User: The target is a diguanylate cyclase domain-containing protein from Shewanella.

Target sequence: MIFSFRNSGFRDPETGVYNQTYFLEVFNREWHRHLREKEQLTLVFLRPHLHETYHHPGLLESLTNNIEKCLLRATDMIARLDDDLFAIGLFNISDHGIEIVVERIEQCMDTFVQEYERDHSFSLGYKIAAVGCRPTREKSLETLFEKVDQLSDELEHNANQHLLSSM

Starting minibinder: PSFSPRSSSRMYLRILLRINVFLYDVEQGEVGEDSQEAMEEILDEAEEVFDEIEDDLSDRNVEELRRVIERLREELEQ

Folding the sequences together gives this model.
């Protein structure tokens, strides 16, 4: 079947954001560019808390459309890494810039969640983990992903809405 | 073995990333004569990971990992 082959080569068919493989490929190319140019990039994990009994058609598409609207830079990218995990790549960004973007994502999510809760009987939670990195030959992309995953995991066991770190 | 979906999702993401990084290095000519041995090792690991977590993955992720393994196998044959 070819109908979705071109469209699904780079994008998740449910949400329209980038798929895993394309995200990893682009992020790895950006890692090498940032290493060469001595700039900082950031990996963000956004994990919505999806209730299994709640299969609202289009929820994830609406959620990701909302987030895409608050990613204002042309280089910002968002992808779906798993059923309940989204990754955002932020490139050539300062520590202060990371704080601004994460706060903007939180505001967008809070607005979306509030509107959702008004119209439905279930609340929708979320967590955001972000790690900024200025690549060097001594740092690995694998370690960055592991660190963001560790922060994301830690958030599931505390009350914090987000965690920001650097490596 | 763990029945946690997040453990399997973590293993899945880790192996996809390793394969992607390796294939990029091959494309850039940064893998020398040891590339075939390294590729065989990554392929072996990917197949072991796939066998371990396949039942925990969504149909979409199963198909994606299978496709990536196939791509790696094709590179090994060249």
């Amino acid at each position: 079947m070819i109908f979705s082959f071109r469209n699904s080569g780079f994008r998740d068919p449910e949400t329209g954001v980038y798929n895993q493989t394309y995200f990893l490929e682009v992020f790895n190319r950006e890692w090498h560019r940032h290493l060469r140019e001595k700039e900082q990039l950031t990996l963000v994990f956004l994990r919505p808390h999806l209730h299994e009994t709640y299969h609202h058609p289009g929820l994830l598409e609406s959620l990701t459309n909302n987030i895409e609207k608050c990613l204002l830079r042309a280089t910002d990218m968002i992808a779906r890494l798993d059923d309940d995990l989204f990754a955002i790549g932020l490139f050539n960004i300062s520590d202060h810039g990371i704080e601004i973007v994460v706060e903007r994502i939180e505001q967008c999510m809070d607005t979306f969640v509030q509107e959702y809760e008004r119209d439905h009987s279930f609340s929708l939670g979320y967590k955001i983990a972000a790690v900024g990195c200025r690549p060097t030959r001594e740092k690995s992309l694998e370690t960055l992903f592991e660190k963001v995953d560790q922060l994301s995991d830690e958030l599931e066991h505390n009350a914090n809405q987000h965690l920001l770190s650097s490596m | 073995p763990s029945f946690s979906p997040r453990s399997s999702s973590r293993m899945y993401l880790r192996i996809l990333l390793r394969i992607n990084v390796f294939l990029y290095d091959v494309e850039q000519g940064e893998v020398g004569e040891d590339s075939q041995e390294a590729m065989e090792e990554i392929l072996d690991e990917a197949e072991e990971v796939f066998d371990e977590i396949e039942d925990d993955l969504s149909d979409r992720n199963v198909e994606e990992l299978r496709r990536v393994i196939e791509r790696l196998r094709e590179e090994l044959e060249q």

All structures and outcomes here are computed predictions, untested by experiment.

In round one, what does S9A+R14K+Y24D+N61S do to the interaction?

Model: It is predicted to loosen it greatly. In the starting binder, Ser9 and Asn61 hydrogen-bond to target Asp82, Arg14 pairs with target Glu146, and Tyr24 lies against target Asn28, Arg29 and His32. The variant has no reliable placement, so no single edit can be blamed.

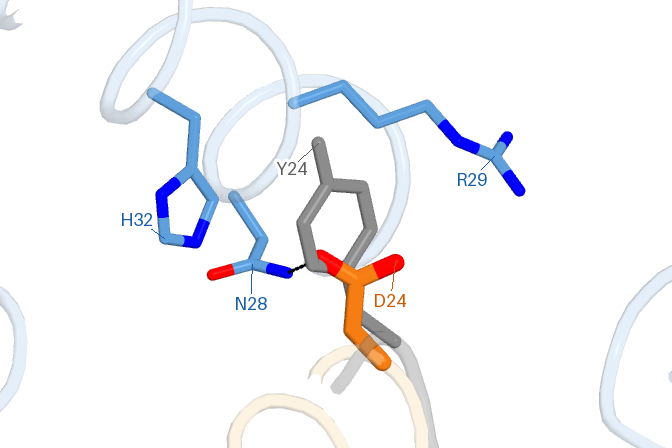
Y24D beside target Asn28, Arg29 and His32, with the old side chain gray, the new one orange and target residues blue. Only one of the repeated predictions is pictured each time, with dashes for its possible hydrogen bonds; the text goes by what most predictions agree on, which may be fewer bonds.

User: With L17Y+D25K+E27Q, is the binder stronger or weaker?

Model: Much weaker, by prediction. Binder Leu17 normally nestles against target Leu141, Glu142 and Phe145, where tyrosine may be too bulky. Glutamine also lacks the charge for binder Glu27's salt bridge to target Arg29. No dependable pose emerges to check either idea.

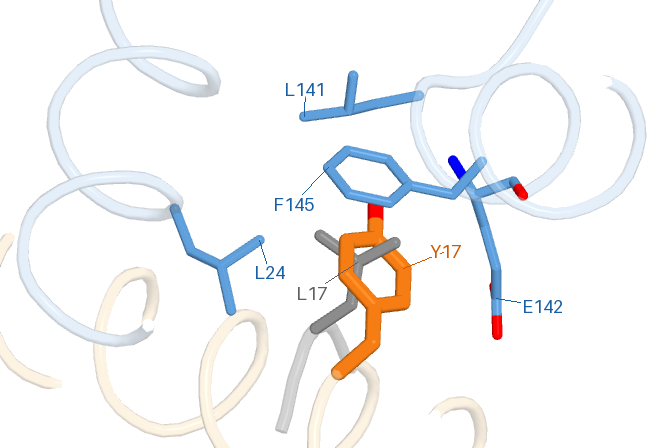
L17Y with target Leu24, Leu141, Glu142 and Phe145.

User: Would swapping the best design so far for R6K+L13Y+L16V+E64I improve our hit?

Model: No, a large setback is predicted. Binder Tyr13 trades leucine's contacts with target Leu24 and Leu81 for Gln20, Phe45, Phe145 and a hydrogen bond to Asp149. The binder shifts, and its hydrogen bonds from Glu64 to target Thr21 and from Asn61 to target Gln20 disappear. Those losses may outweigh the gains.

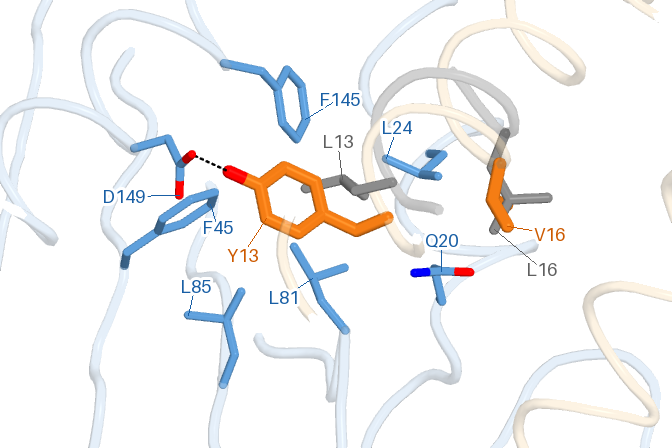
L13Y and L16V with target Gln20, Leu24, Phe45, Leu81, Phe145 and Asp149.

User: Should S9Y+L13K+L16Q+R60K be avoided?

Model: Yes, predicted binding drops sharply, leaving no trustworthy pose. Both binder leucines that cover target Leu24 become polar, and a large ring replaces the serine bonded to target Asp82. Either change could disrupt the fit.

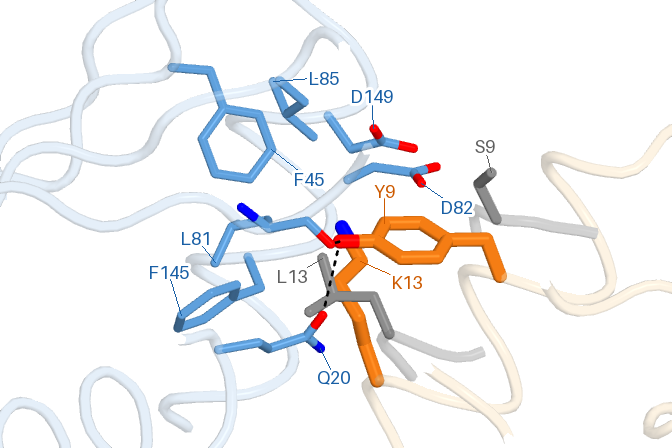
L13K and S9Y with target Gln20, Leu81, Asp82, Phe145 and Asp149.

User: How's binding affected by R10H+L17M+R60N?

Model: Very negatively, in the model. Binder Met17 keeps leucine's contacts and adds target Leu24. However, binder Arg10's salt bridges to target Asp149 and Asp153 give way to a hydrogen bond with Asp149, and binder Arg60's bridge to target Asp83 vanishes. Lost charge pairing is a plausible cause.

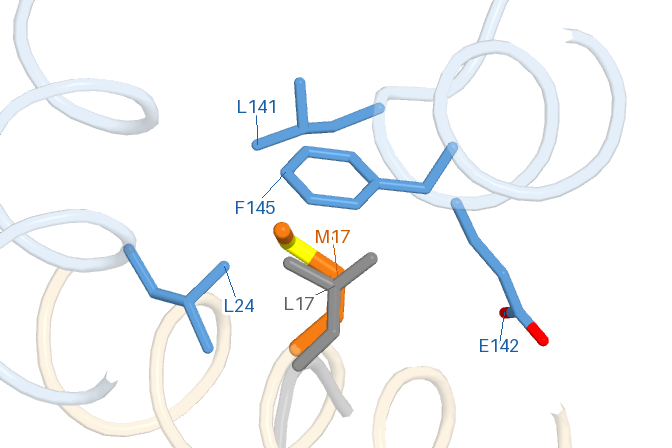
L17M with target Leu24, Leu141, Glu142 and Phe145.

User: What does N20S+Y24R+R60Y+R67A do to the interaction?

Model: It is expected to loosen it. Binder Tyr60 gains contacts with target Arg80, Leu81 and Asp82 but gives up the Asp83 salt bridge. Binder Ser20 hardly reaches target Leu24, which asparagine rested against, and binder Arg24 loses tyrosine's contact with target Arg29, perhaps through charge repulsion. The starting design remains the best so far.

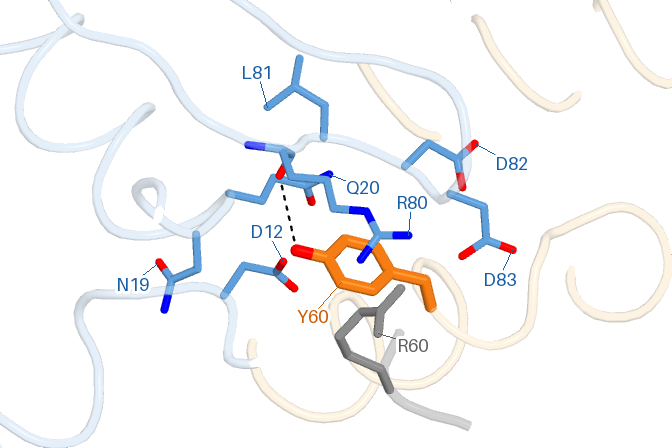
R60Y with target Arg80, Leu81, Asp82 and Asp83.

User: Would L13R+V21I+S58T+R60L make a stronger or weaker binder?

Model: Stronger, the prediction says, so these edits carry forward. Binder Arg13 keeps leucine's contacts with target Leu24 and Leu81, adds Gln20 and Phe145, and forms a salt bridge with Asp149. Arginine's long stem and charged tip seem suited to a greasy patch with an acidic rim. Binder Ile21 also sits more fully against target Leu141 and Glu142 than valine does. The set wins despite losing the binder's salt bridges from Arg14 and Arg60.

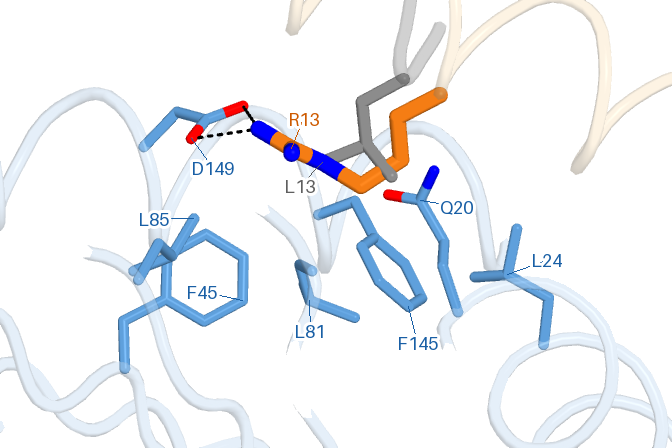
L13R with target Gln20, Leu24, Leu81, Phe145 and Asp149.

User: Would moving to L17A+E27L+R67M improve our hit?

Model: No, it is a major predicted setback, with no credible docking. Alanine probably leaves a gap where binder Leu17 meets target Leu24, Leu141, Glu142 and Phe145, though the other edits may contribute.

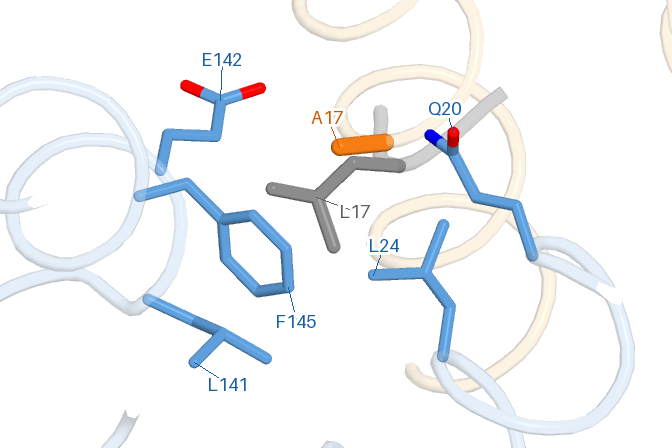
L17A with target Leu24, Leu141, Glu142 and Phe145.

User: Is R6E+L17W+R18K+Y24D one to avoid?

Model: Yes, modelled binding falls steeply. The binder shifts, with its Trp17 leaving target Leu141 and Glu142 for Gln20, Phe45 and Asp149, which suggests the ring is too large for leucine's site. Binder Glu6 loses arginine's salt bridge to target Asp84 and lies near the like-charged Asp153. Binder Asp24 does bond with target Asn28 and Arg29, without rescuing the set.

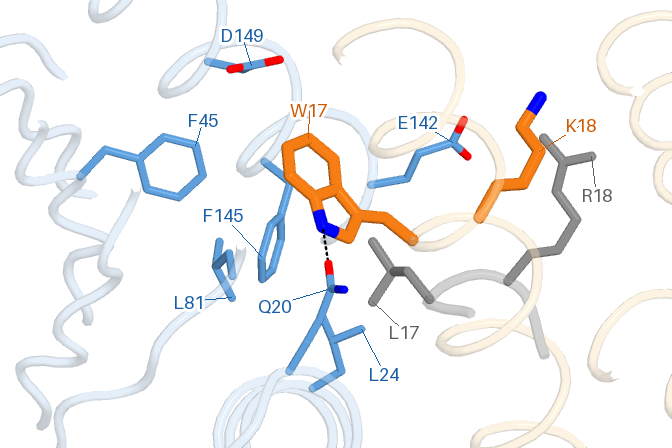
L17W and R18K with target Gln20, Leu24, Phe45, Glu142, Phe145 and Asp149.

User: How does R10K+R18K+V49T affect binding?

Model: Positively, by prediction, and this becomes the best design so far. Binder Lys10 keeps the salt bridge to target Asp153 and drops the one to Asp149, while escaping arginine's closeness to the positive target Arg47. That relief may help. Binder Lys18 touches target Glu142 without arginine's salt bridge, and binder Thr49 has no lasting target contact, so the contacts explain the gain only partly.

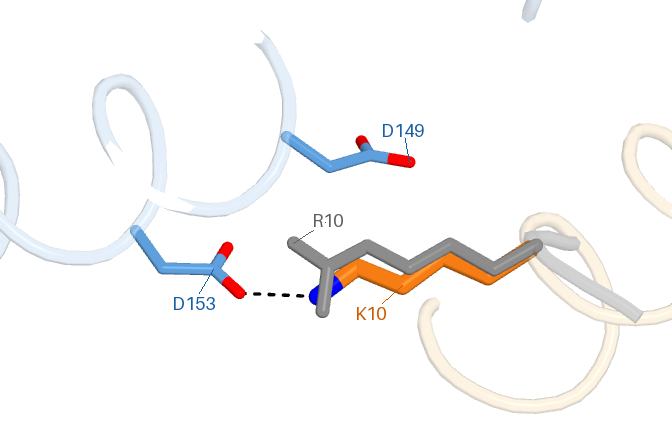
R10K with target Asp149 and Asp153.

User: What does L17P+N20H+Y24F+E64R do to the interaction?

Model: It loosens it severely in the model, and no convincing pose remains. Proline at binder position 17 removes leucine's nonpolar contacts and probably distorts the first helix. The edits also replace binder Glu64, which hydrogen-bonds to target Thr21.

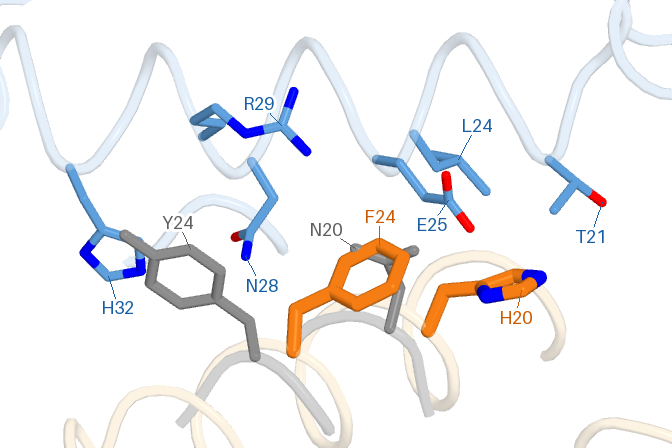
Y24F and N20H with target Thr21, Leu24, Glu25, Asn28, Arg29 and His32.

User: Is R6K+R13K+L17V+E64P stronger or weaker?

Model: Far weaker, as computed, with an uncertain placement. Both lysines preserve charge but may not reproduce arginine's reach to target Asp84 and Asp149. Valine shortens binder Leu17, and proline replaces the partner of target Thr21 within a helix. Their effects cannot be separated.

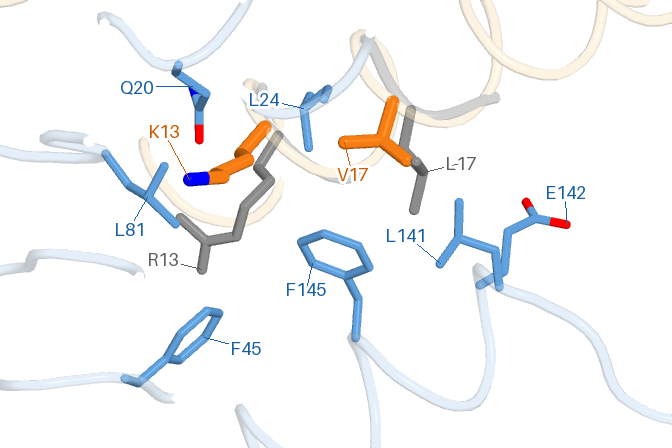
R13K and L17V, laid onto the earlier design's pose, with target Gln20, Leu24, Leu81, Leu141, Glu142 and Phe145.

User: Would switching to R14M+N20V+L60Q+E63K improve our hit?

Model: Yes, an improvement is predicted, and the edits are kept. Binder Arg14 has no stable partner by now, whereas Met14 lies against target Glu142, Phe145 and Glu146. Binder Val20 retains asparagine's contact with target Glu25 and adds Leu24. Wider nonpolar coverage is the likely benefit, since the other edited residues make no lasting target contact here.

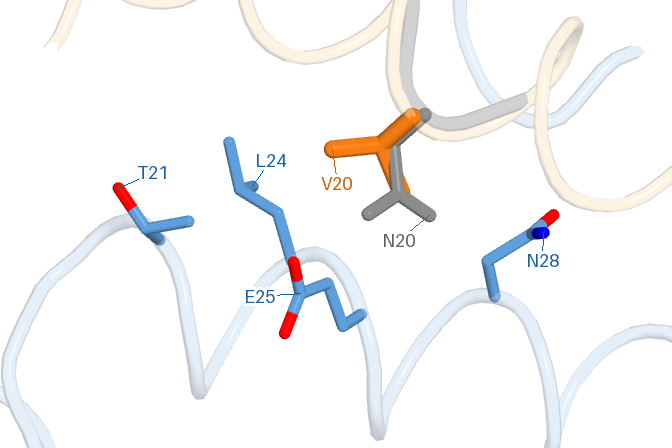
N20V with target Thr21, Leu24, Glu25 and Asn28.

User: Should S9D+M14Y+Y24F be avoided?

Model: Not necessarily; it is predicted to be neutral, and the best design so far stays. Binder Tyr14 adds hydrogen bonds to target Asp149 and the backbone of Phe145 and Glu146. Binder Asp9, though, replaces serine's hydrogen bond to target Asp82 with a like-charge pairing, so the effects may cancel. Binder Phe24 keeps tyrosine's contacts.

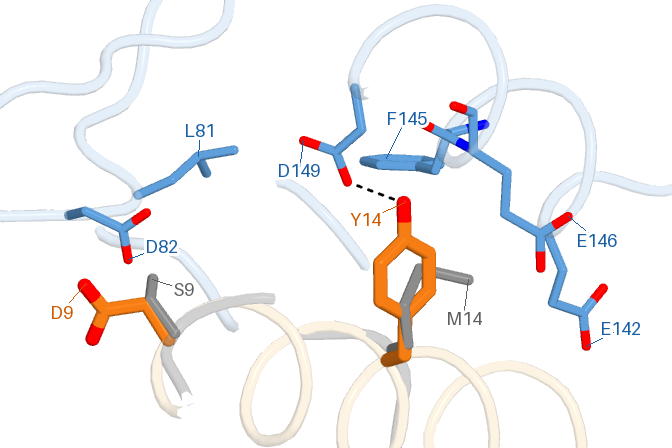
M14Y and S9D with target Asp82, Glu142, Phe145, Glu146 and Asp149.

User: How's binding affected by R6L+R13M+L16Y+Y24F?

Model: Negatively, according to the prediction. Binder Leu6 and Met13 cannot make the arginines' salt bridges to target Asp84 and Asp149, and the pose moves. Met13 still finds nonpolar neighbors, binder Lys10 picks up Asp149, and binder Tyr16 hydrogen-bonds to target Glu25, but these apparently fail to compensate.

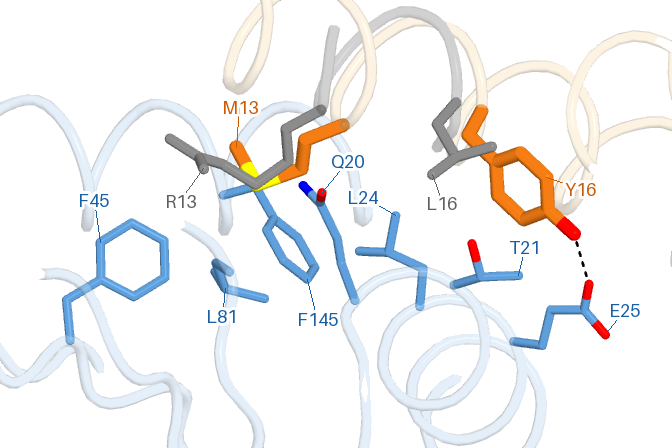
R13M and L16Y with target Leu24, Glu25, Phe45, Leu81 and Phe145.

User: What does S8A+Y12D+Y24D+D56A do to the interaction?

Model: It is predicted to tighten it, and the edits carry forward. Binder Asp12 hydrogen-bonds to target Gln20, which tyrosine only grazes. Binder Asp24 exchanges tyrosine's contacts with target Arg29 and His32 for a salt bridge to Arg29 and a hydrogen bond to Asn28. Binder Asn61 and Glu64 gain backbone hydrogen bonds to target Leu81 and Thr21, respectively, while neither alanine engages the target. Y24D also appears in two failing sets, so its company evidently matters.

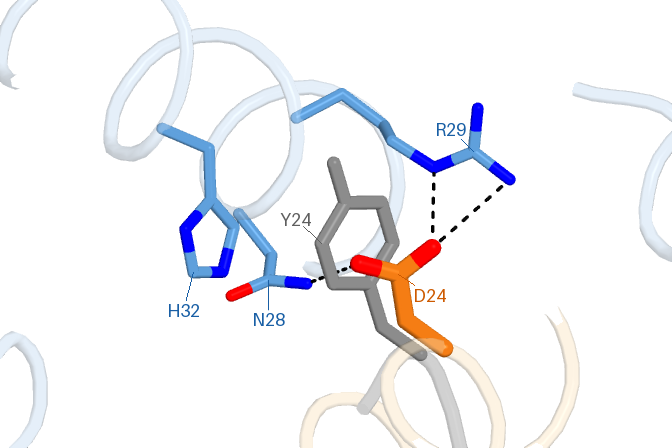
Y24D with target Asn28, Arg29 and His32.

User: Which design is best overall, and what does this target want?

Model: The round sixteen design, which is predicted to bind far better than the start and has a confidently modelled interface.

Its sequence: PSFSPRSASKMDRMILLKIVIFLDDVEQGEVGEDSQEAMEEILDEAEETFDEIEDALTDQNVKELRRVIERLREELEQ

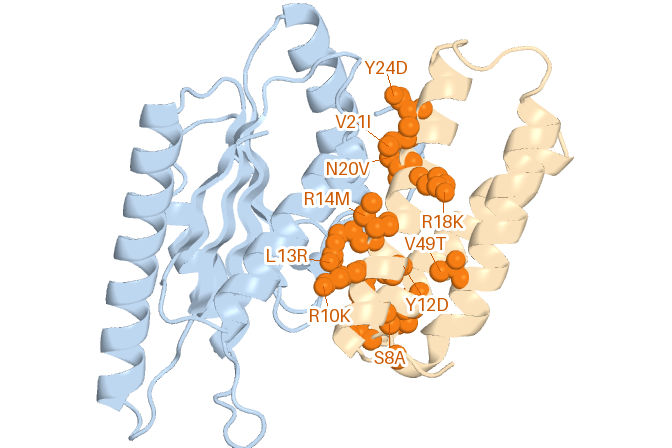
The final complex, with the target pale blue, the binder pale orange and side chains that differ from the start as orange spheres.

The predictions favor a nonpolar center on the binder's first helix. Leu17 sits against target Leu24, Leu141, Glu142 and Phe145, flanked by binder Met14, Leu16, Val20 and Ile21. Binder Arg13 joins this center to the acidic rim, covering target Leu81 and Phe145 while pairing with Asp149.

Around it, they favor complementary polar groups: binder Arg6 and Lys10 for target Asp84 and Asp153, and binder Asp24 and Glu27 for target Arg29. Hydrogen bonds from binder Ser9, Asp12, Asn61 and Glu64 reach target Asp82, Gln20, Leu81's backbone and Thr21, respectively.

They disfavor replacing binder Leu17, Arg6 or Glu64, since every set doing so fares worse, and they argue against helical prolines or stripping the positive charges that face the target's aspartates. Because edits always come in groups, each preference remains an inference.